The binder, a nanobody, covers a patch of helix and adjoining loops on a DRBM domain-containing protein from Hydnum rufescens UP504. The patch mixes hydrophobic side chains with several positively charged ones. All structures and binding outcomes here are computed, and none has been measured.

Target sequence: MSSSHPSVTKAGEHIRLLNKCLRRSKRELRWKEESIEVSAHQKSTRWQATAIVDGDPLGSGSGGQLKVAKDQAAREALIKLGIIEGPKCVTV

Starting nanobody: EVQLAESGGGLVEPGGSLRLSCAASGRILLIPLMGWGRQAPGKQRELVATITYVGSAYYVDSVKGRFTISRDNAKNTVYLQMNSLKPEDTAVYYCNAIALLEGGGIEDSWGQGTQVTVSS

Predicted starting complex, target first:
Amino acid sequence: MSSSHPSVTKAGEHIRLLNKCLRRSKRELRWKEESIEVSAHQKSTRWQATAIVDGDPLGSGSGGQLKVAKDQAAREALIKLGIIEGPKCVTV
Amino acid sequence: EVQLAESGGGLVEPGGSLRLSCAASGRILLIPLMGWGRQAPGKQRELVATITYVGSAYYVDSVKGRFTISRDNAKNTVYLQMNSLKPEDTAVYYCNAIALLEGGGIEDSWGQGTQVTVSS
């Protein structure tokens, strides 16, 4: 297919790319991580993660695993930083 | 493997200008971040400027208003326009690229450097 590929394809790679790019730019990355028991009946947990860059929340994610929530948050942050291209749609 | 080739360094008087270029080559899908660092004798390498794939630039305070980073994504090339040069800008300037490789993976590469000398 095309030799141009704007997104990171493997799970977990958005976190790695974000870390590398922010370290190069001497920008600080912090994580806000929360869990909520969604159903005591099924013992299920929902994770929320926010990528905070220099004090600004730039990406958020959620999922049944923290890794999934963080990877989603990292992808959103990469797009907002312009490090990778996002969809053509603008978030209103 | 990513190879970075810098050019444009030289000797200039204070107040003068130089334009640095750096072309990246190799098995590259795209380059999310390109930038420039510099290292003066006896000092650690320091960041100068970075530019994202979509063109968002960042500068350290000591060069804001004097230096401009730009890039040409079709050529995988980054530029640094340096105006109002001062003796303290004297350093070896290194190109940096954080690239996504065709074979997979992420490579953080630095060039061999180009000397910039601003004589007082």
């Amino acid at each position: 297919m095309s030799s141009s590929h704007p997104s990171v394809t493997k799970a977990g790679e958005h976190i790695r790319l974000l870390n590398k790019c922010l370290r190069r730019s001497k920008r600080e990355l912090r994580w806000k991580e929360e869990s909520i028991e969604v159903s005591a009946h099924q013992k299920s947990t929902r994770w929320q993660a926010t990528a905070i860059v220099d004090g600004d929340p730039l990406g958020s994610g959620s999922g049944g695993q923290l890794k999934v929530a963080k990877d989603q948050a990292a992808r959103e942050a990469l797009i907002k930083l312009g490090i990778i291209e996002g969809p053509k749609c603008v978030t209103v | 493997e990513v190879q970075l080739a810098e050019s444009g360094g030289g000797l200039v008087e204070p107040g003068g200008s130089l334009r640095l270029s750096c072309a990246a080559s190799g098995r590259i899908l795209l380059i999310p971040l390109m930038g420039w660092g510099r290292q003066a004798p006896g000092k650690q390498r320091e960041l100068v400027a970075t530019i994202t794939y979509v063109g968002s630039a960042y500068y350290v305070d000591s060069v804001k208003g004097r230096f401009t980073i730009s890039r040409d994504n079709a050529k995988n090339t980054v530029y640094l326009q340096m105006n109002s040069l001062k003796p303290e800008d004297t350093a070896v300037y290194y190109c940096n690229a954080i690239a996504l490789l065709e074979g997979g993976g992420i490579e953080d590469s630095w060039g061999q450097g180009t000397q910039v000398t601003v004589s007082s």

Residues are numbered sequentially along each chain, without an antibody numbering scheme. Each candidate carries substitutions in the binder and is compared with the working design, the best one so far.

At the start, binder CDR1 lies against target His5, Leu17, Cys21, Arg24 and Ile83, while CDR2 meets the target loop from Gly82 to Glu85. CDR3 runs along the target helix from Arg16 to Arg24, and framework residues touch target Arg24 and Ser25.

## Candidate 1

In the event of p.Thr52Ala/p.Asn96Leu, predicted affinity for the target decreases. In CDR2, Ala52 still rests on target Gly82 and Ile83 but lacks the threonine's hydrogen bond to the Gly82 backbone. In CDR3, Leu96 touches target Arg24 without the hydrogen bond that asparagine makes. Binder Leu33 and Tyr53 also lose contacts, while Leu29 and Asp108 gain some. Either substitution could be responsible.

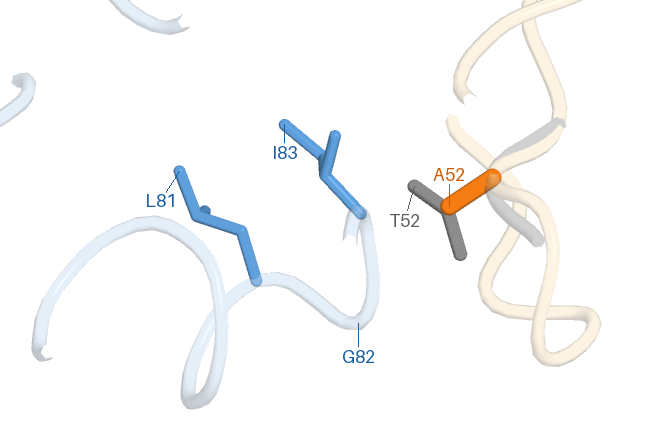
Binder p.Thr52Ala beside target Leu81, Gly82 and Ile83, with the old side chain gray, the new one orange and target residues blue. Each close-up shows one of several predicted models, with close polar atoms joined by dashes; the discussion ignores those that don't recur across predictions.

## Candidate 2

On this prediction, p.Ile28Ser/p.Asn96Arg would make binding much weaker. The candidate has no reliable placement on the target. CDR1 Ile28 has no lasting contact to lose, whereas binder Asn96 hydrogen-bonds to target Arg24. An arginine there would bring bulk and positive charge up against another arginine, a plausible cause that this pair alone cannot establish.

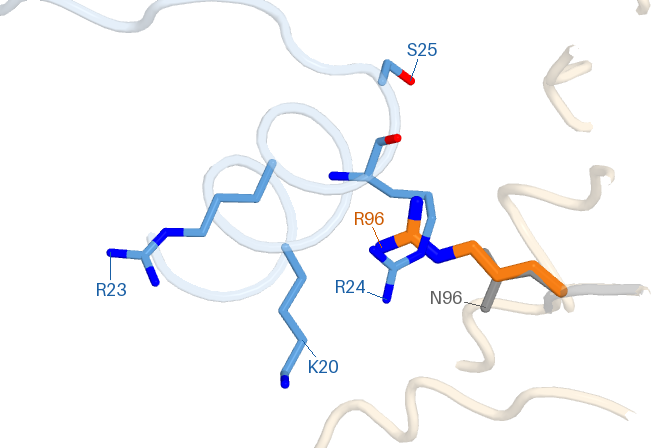
Binder p.Asn96Arg, laid onto the earlier design's pose, with target Lys20, Arg23, Arg24 and Ser25.

## Candidate 3

Should p.Thr50Ser/p.Thr52Ser be adopted, the target is expected to be held far more weakly. In the working design, CDR2 Thr50 grazes target Arg24 and Ser25, and Thr52 sits against target Gly82 and Ile83. Serine keeps the hydroxyl at each position but drops a methyl group. With no dependable complex to inspect, lost packing or a looser CDR2 remains a guess.

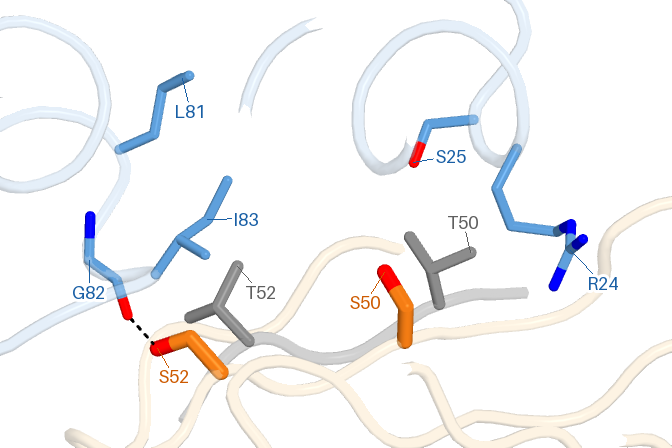
Binder p.Thr50Ser/p.Thr52Ser with target Arg24, Ser25, Gly82 and Ile83.

## Candidate 4

Our model estimates that p.Tyr58Asn/p.Ile98Leu greatly diminishes binding. It finds no convincing way to dock this candidate. CDR2 Tyr58 only brushes target Ser25, but CDR3 Ile98 nestles against Lys20 and Cys21 of the target helix. Leucine is similarly hydrophobic but branches farther from the backbone, so it may fit poorly, although the change at 58 could also contribute.

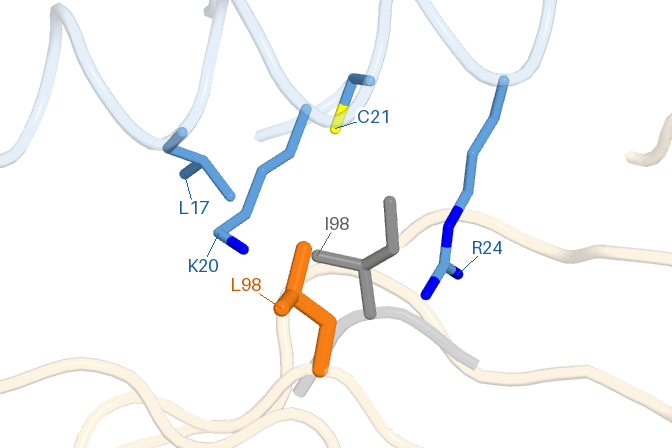
Binder p.Ile98Leu with target Leu17, Lys20, Cys21 and Arg24.

## Candidate 5

With p.Leu33Pro, the computed affinity of the binder for the target falls sharply. CDR1 Leu33 normally lies against target Cys21 and Arg24, and the proline version settles into no trustworthy arrangement. Proline has less reach, restricts the backbone and lacks an amide hydrogen, so it probably disturbs both this contact and the local fold.

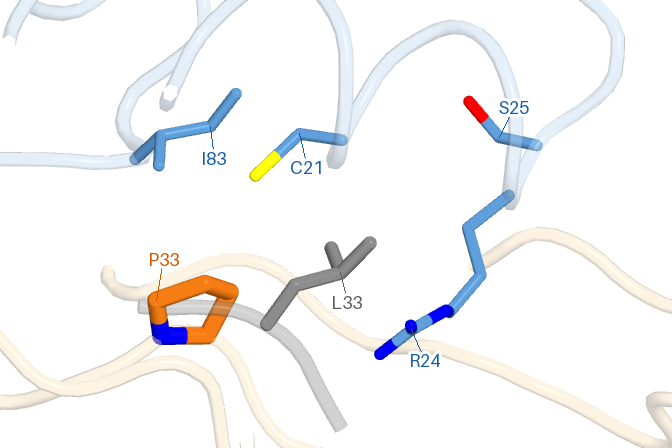
Binder p.Leu33Pro with target Cys21, Arg24, Ser25 and Ile83.

## Candidate 6

Carrying p.Thr52Val/p.Tyr58Ser, the binder is predicted to bind better than the working design. Val52 keeps threonine's branched shape and its contact with target Gly82 and Ile83, giving up the hydrogen bond. Ser58 loses the tyrosine's faint touch on target Ser25, and binder Leu29 gains contact with target Pro6. A nonpolar side chain may suit the surface of Ile83, though the two effects are not separated. This candidate becomes the working design.

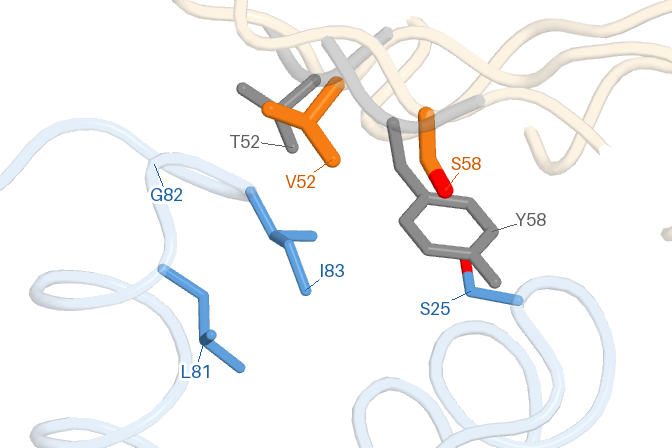
Binder p.Thr52Val/p.Tyr58Ser with target Ser25, Leu81, Gly82 and Ile83.

## Candidate 7

In the event of p.Asn96Arg alone, affinity is expected to decrease steeply. Binder Asn96 hydrogen-bonds to target Arg24, and its replacement again leaves the complex uncertain. This substitution is therefore sufficient for a large predicted loss. Crowding and repulsion near target Arg24 and Lys20 are likely reasons.

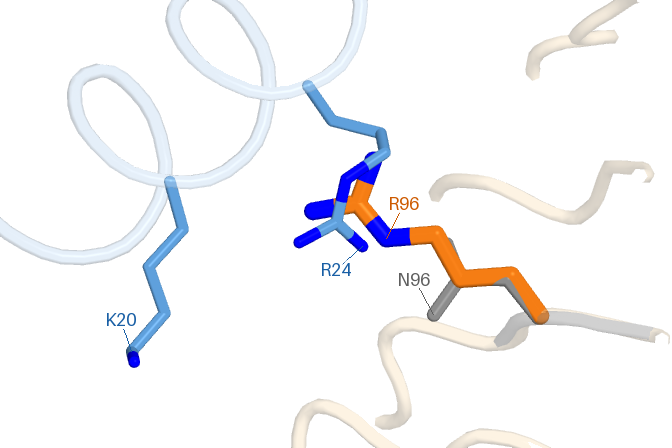
Binder p.Asn96Arg, superimposed on the earlier design's pose, with target Lys20 and Arg24.

## Candidate 8

On this prediction, p.Leu100Ala would make binding weaker. CDR3 Leu100 makes a hydrophobic contact with target Leu17, whereas alanine only skims target Val8. Binder Pro32 picks up contact with target Ile84, but that apparently does not make up for the lost cover over Leu17.

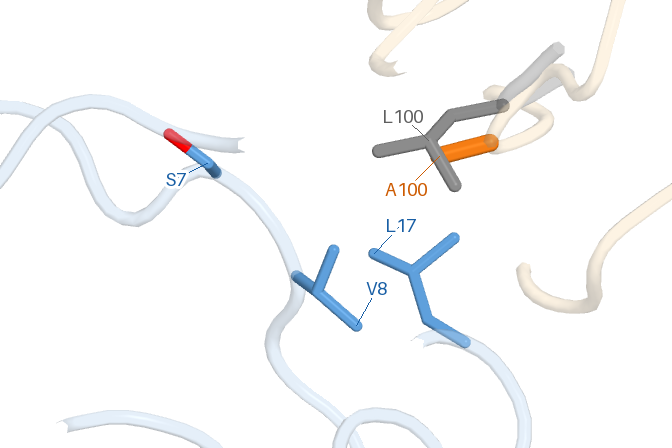
Binder p.Leu100Ala with target Ser7, Val8 and Leu17.

## Candidate 9

Should p.Leu33Ile/p.Ala99Pro be adopted, the modelled hold on the target becomes much weaker. No credible binding geometry emerges. Isoleucine changes the branching of binder residue 33, which meets target Cys21 and Arg24. Binder Ala99 has no stable target contact, but proline there could bend CDR3 between the contacting Ile98 and Leu100. The loss cannot be assigned to either one.

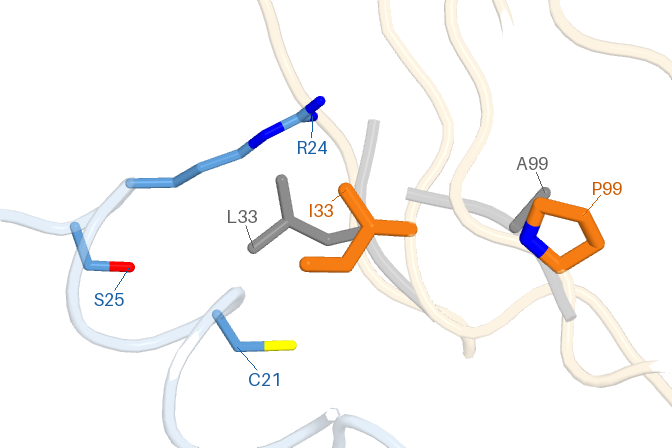
Binder p.Leu33Ile/p.Ala99Pro with target Cys21, Arg24 and Ser25.

## Candidate 10

Our model estimates that p.Tyr53Thr diminishes binding. In the working design, CDR2 Tyr53 lies against target Glu85 and shares a backbone hydrogen bond with target Gly82. Threonine replaces both with a hydrogen bond to the backbone of target Ile83. The new bond seems to be worth less than the ring's broad contact and the original backbone pairing.

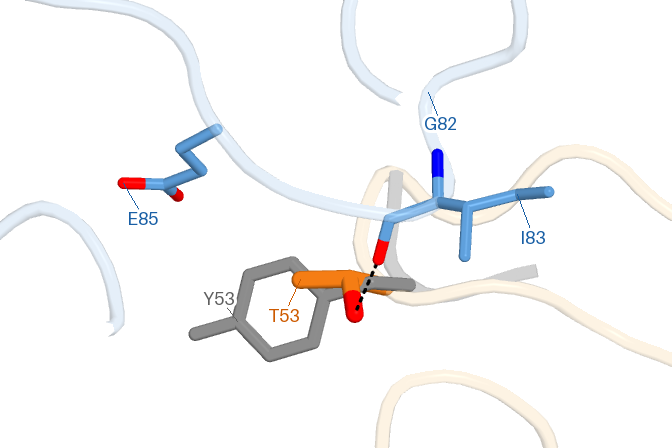
Binder p.Tyr53Thr with target Gly82, Ile83 and Glu85.

## Candidate 11

With p.Leu100Ser/p.Gly105Ala, the predicted affinity falls. The small, polar Ser100 hardly reaches target Leu17, and CDR3 position 105 has no persistent target contact with either residue. As with alanine at 100, lost hydrophobic packing is the likely explanation, although Ala105 might also alter the loop.

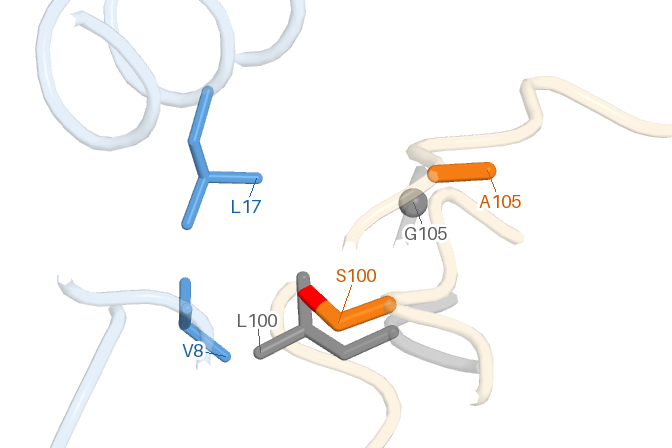
Binder p.Leu100Ser/p.Gly105Ala with target Val8 and Leu17.

## Candidate 12

Carrying p.Ser58Arg, the binder is expected to bind better than the working design. Binder Ser58 has no regular partner, while the longer arginine reaches target Arg27 and lies against it. This brings like charges together, but arginines can stack through their flat guanidinium groups, and the added contact may outweigh the repulsion. Arg58 joins the working design.

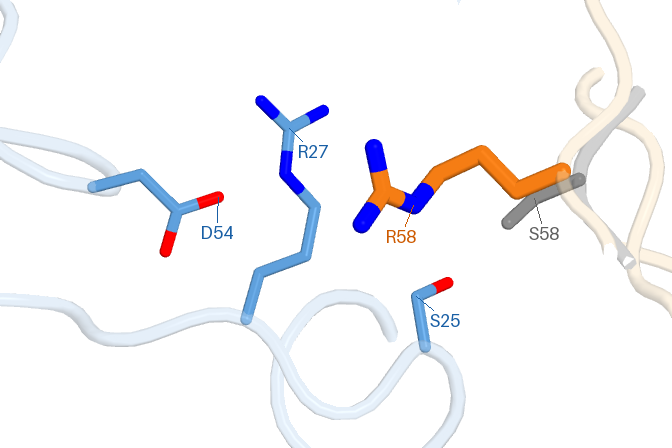
Binder p.Ser58Arg with target Ser25, Arg27 and Asp54.

## Candidate 13

In the event of p.Leu29Phe, computed affinity stays about level. CDR1 Leu29 touches target Pro6, and the larger ring reaches target His5 as well. Extra contact near the target's N-terminus seems to count for little, so the working design keeps leucine.

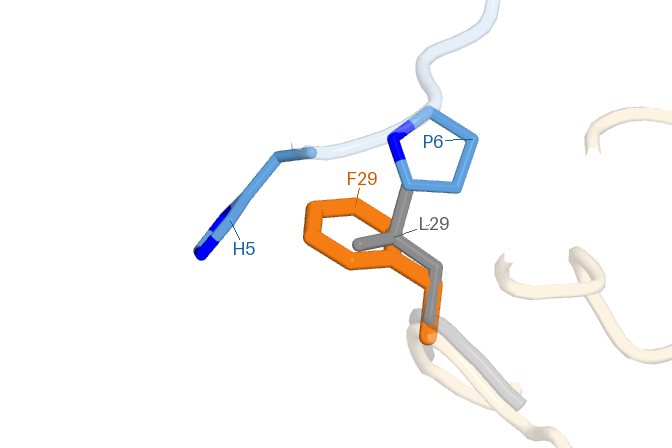
Binder p.Leu29Phe with target His5 and Pro6.

## Candidate 14

On this prediction, p.Val52His would make binding far weaker. Binder Val52 fits against target Gly82 and Ile83, but with histidine the binder's position becomes unreliable. A larger, polar ring probably cannot be accommodated so close to the target backbone.

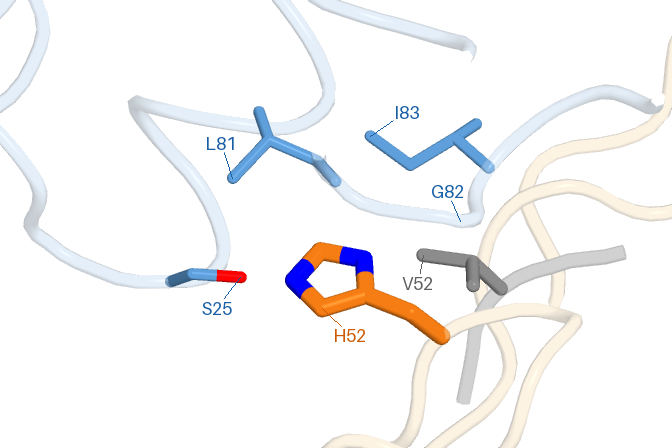
Binder p.Val52His with target Ser25, Leu81, Gly82 and Ile83.

## Candidate 15

Should p.Leu30Ser/p.Val54Ala be adopted, the target is predicted to be held more tightly. CDR1 Ser30 gives up the contact that leucine now makes with target Pro6. CDR2 Ala54 keeps both the packing and the backbone hydrogen bond with target Gly82, and binder Thr50 comes to rest on target Ser25. Smaller side chains may let the binder seat differently, but the contacts do not clearly explain the gain. Both substitutions enter the working design.

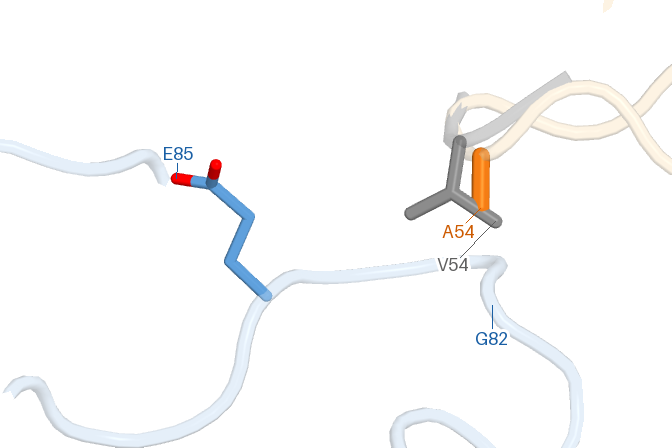
Binder p.Val54Ala with target Gly82 and Glu85.

## Candidate 16

Our model estimates that p.Val52Thr/p.Arg58Tyr, which restores two starting residues, diminishes binding. Thr52 touches target Ile83 but not Gly82, and does not recover its original hydrogen bond. Tyr58 lies on target Ser25 instead of Arg27, while binder Thr50 trades packing on Ser25 for a hydrogen bond to it. The result supports Val52 and Arg58 as a pair without ranking them.

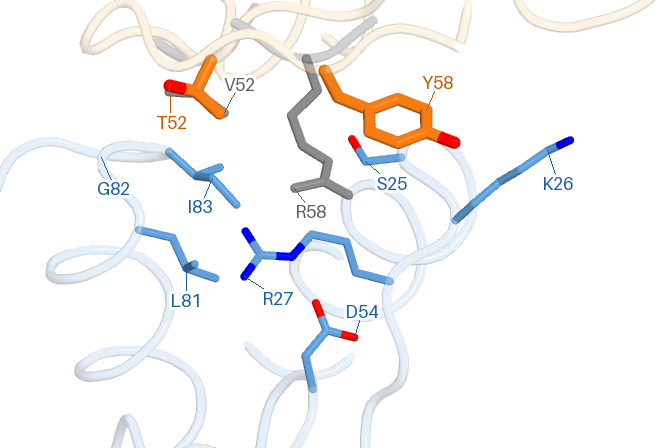
Binder p.Val52Thr/p.Arg58Tyr with target Ser25, Arg27, Gly82 and Ile83.

## Candidate 17

With p.Leu29Gln, the modelled affinity stays roughly where it was. Binder Leu29 no longer has a consistent contact in the working design, and glutamine only grazes target Ser7 and Val8. The position appears to tolerate polar and aromatic residues alike, and leucine is retained.

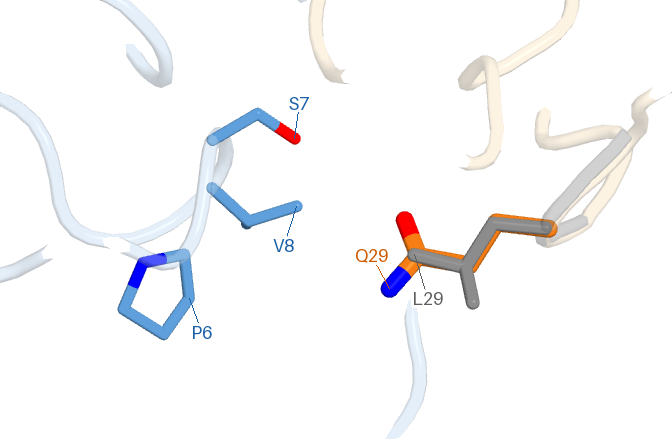
Binder p.Leu29Gln with target Pro6, Ser7 and Val8.

## Candidate 18

Carrying p.Arg58Ser, the binder is predicted to bind worse than the working design. The contact with target Arg27 disappears, and binder Leu47 and Thr50 both lose their packing on target Ser25. This mirrors candidate 12 and suggests that the long arginine helps seat this side of the binder. Arg58 stays.

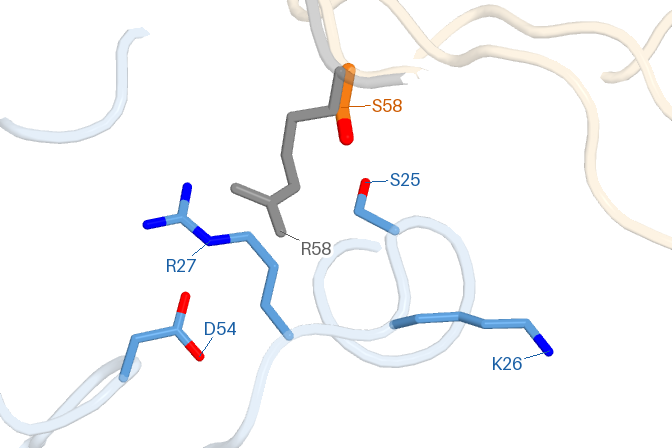
Binder p.Arg58Ser with target Ser25, Lys26, Arg27 and Asp54.

## Candidate 19

In the event of p.Ser30Asn, affinity is expected to stay about the same. Neither small polar residue makes a lasting target contact from this CDR1 position, so there is presumably little to gain or lose. The working design keeps Ser30.

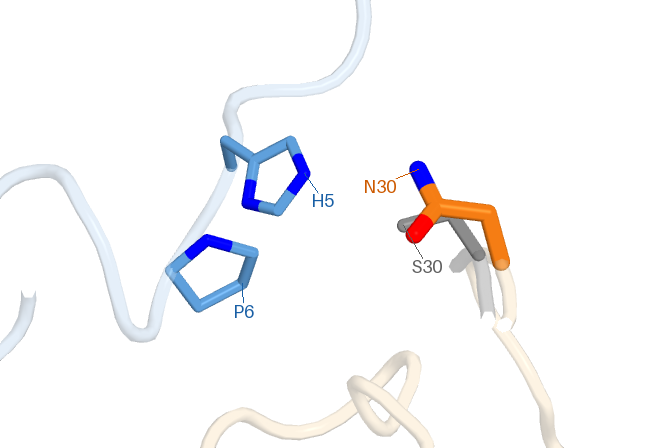
Binder p.Ser30Asn with target His5 and Pro6.

## The resulting design

The best design overall is candidate 15, which differs from the start by p.Leu30Ser/p.Thr52Val/p.Val54Ala/p.Tyr58Arg. It is predicted to bind far better than the starting nanobody, and its interface is modelled with confidence.

Final sequence: EVQLAESGGGLVEPGGSLRLSCAASGRILSIPLMGWGRQAPGKQRELVATIVYAGSARYVDSVKGRFTISRDNAKNTVYLQMNSLKPEDTAVYYCNAIALLEGGGIEDSWGQGTQVTVSS

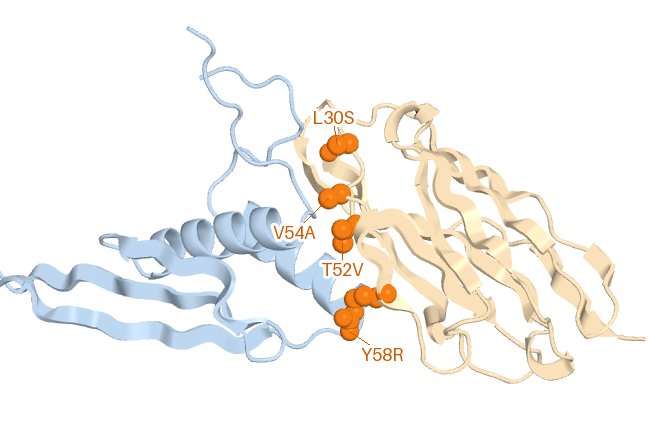
The whole final complex, with the target pale blue, the binder pale orange and the side chains that differ from the start as orange spheres.

## What the target wants

Along the target helix, the predictions favor well-fitted hydrophobic side chains: binder Leu33 and Ile98 over target Cys21, and Leu100 over target Leu17. Binder Pro32 and Ile106 add to this surface but are never varied. Target Arg24 receives a hydrogen bond from binder Asn96, a salt bridge from Asp108 and packing from Trp110. Of these three, only Asn96 is varied, and both candidates with arginine and the one with leucine fare worse in the predictions.

At the target loop from Gly82 to Glu85, the predictions favor a compact, branched, nonpolar residue at binder position 52, although valine is only ever compared with threonine alongside a change at 58. They also favor Tyr53 against target Glu85, with the backbones of binder residues 53 and 54 hydrogen-bonded to target Gly82. Alanine suffices at 54. Beside target Arg27, they prefer binder Arg58 despite the like charge, while binder positions 29 and 30 tolerate several side chains.

The predictions weigh against proline at binder position 33, a bulky polar ring at 52, positive charge at 96 and small side chains at 53 or 100. They also advise caution with conservative swaps at 33, 50, 52 and 98, since candidates that pair one with a second substitution can lose much of their predicted binding.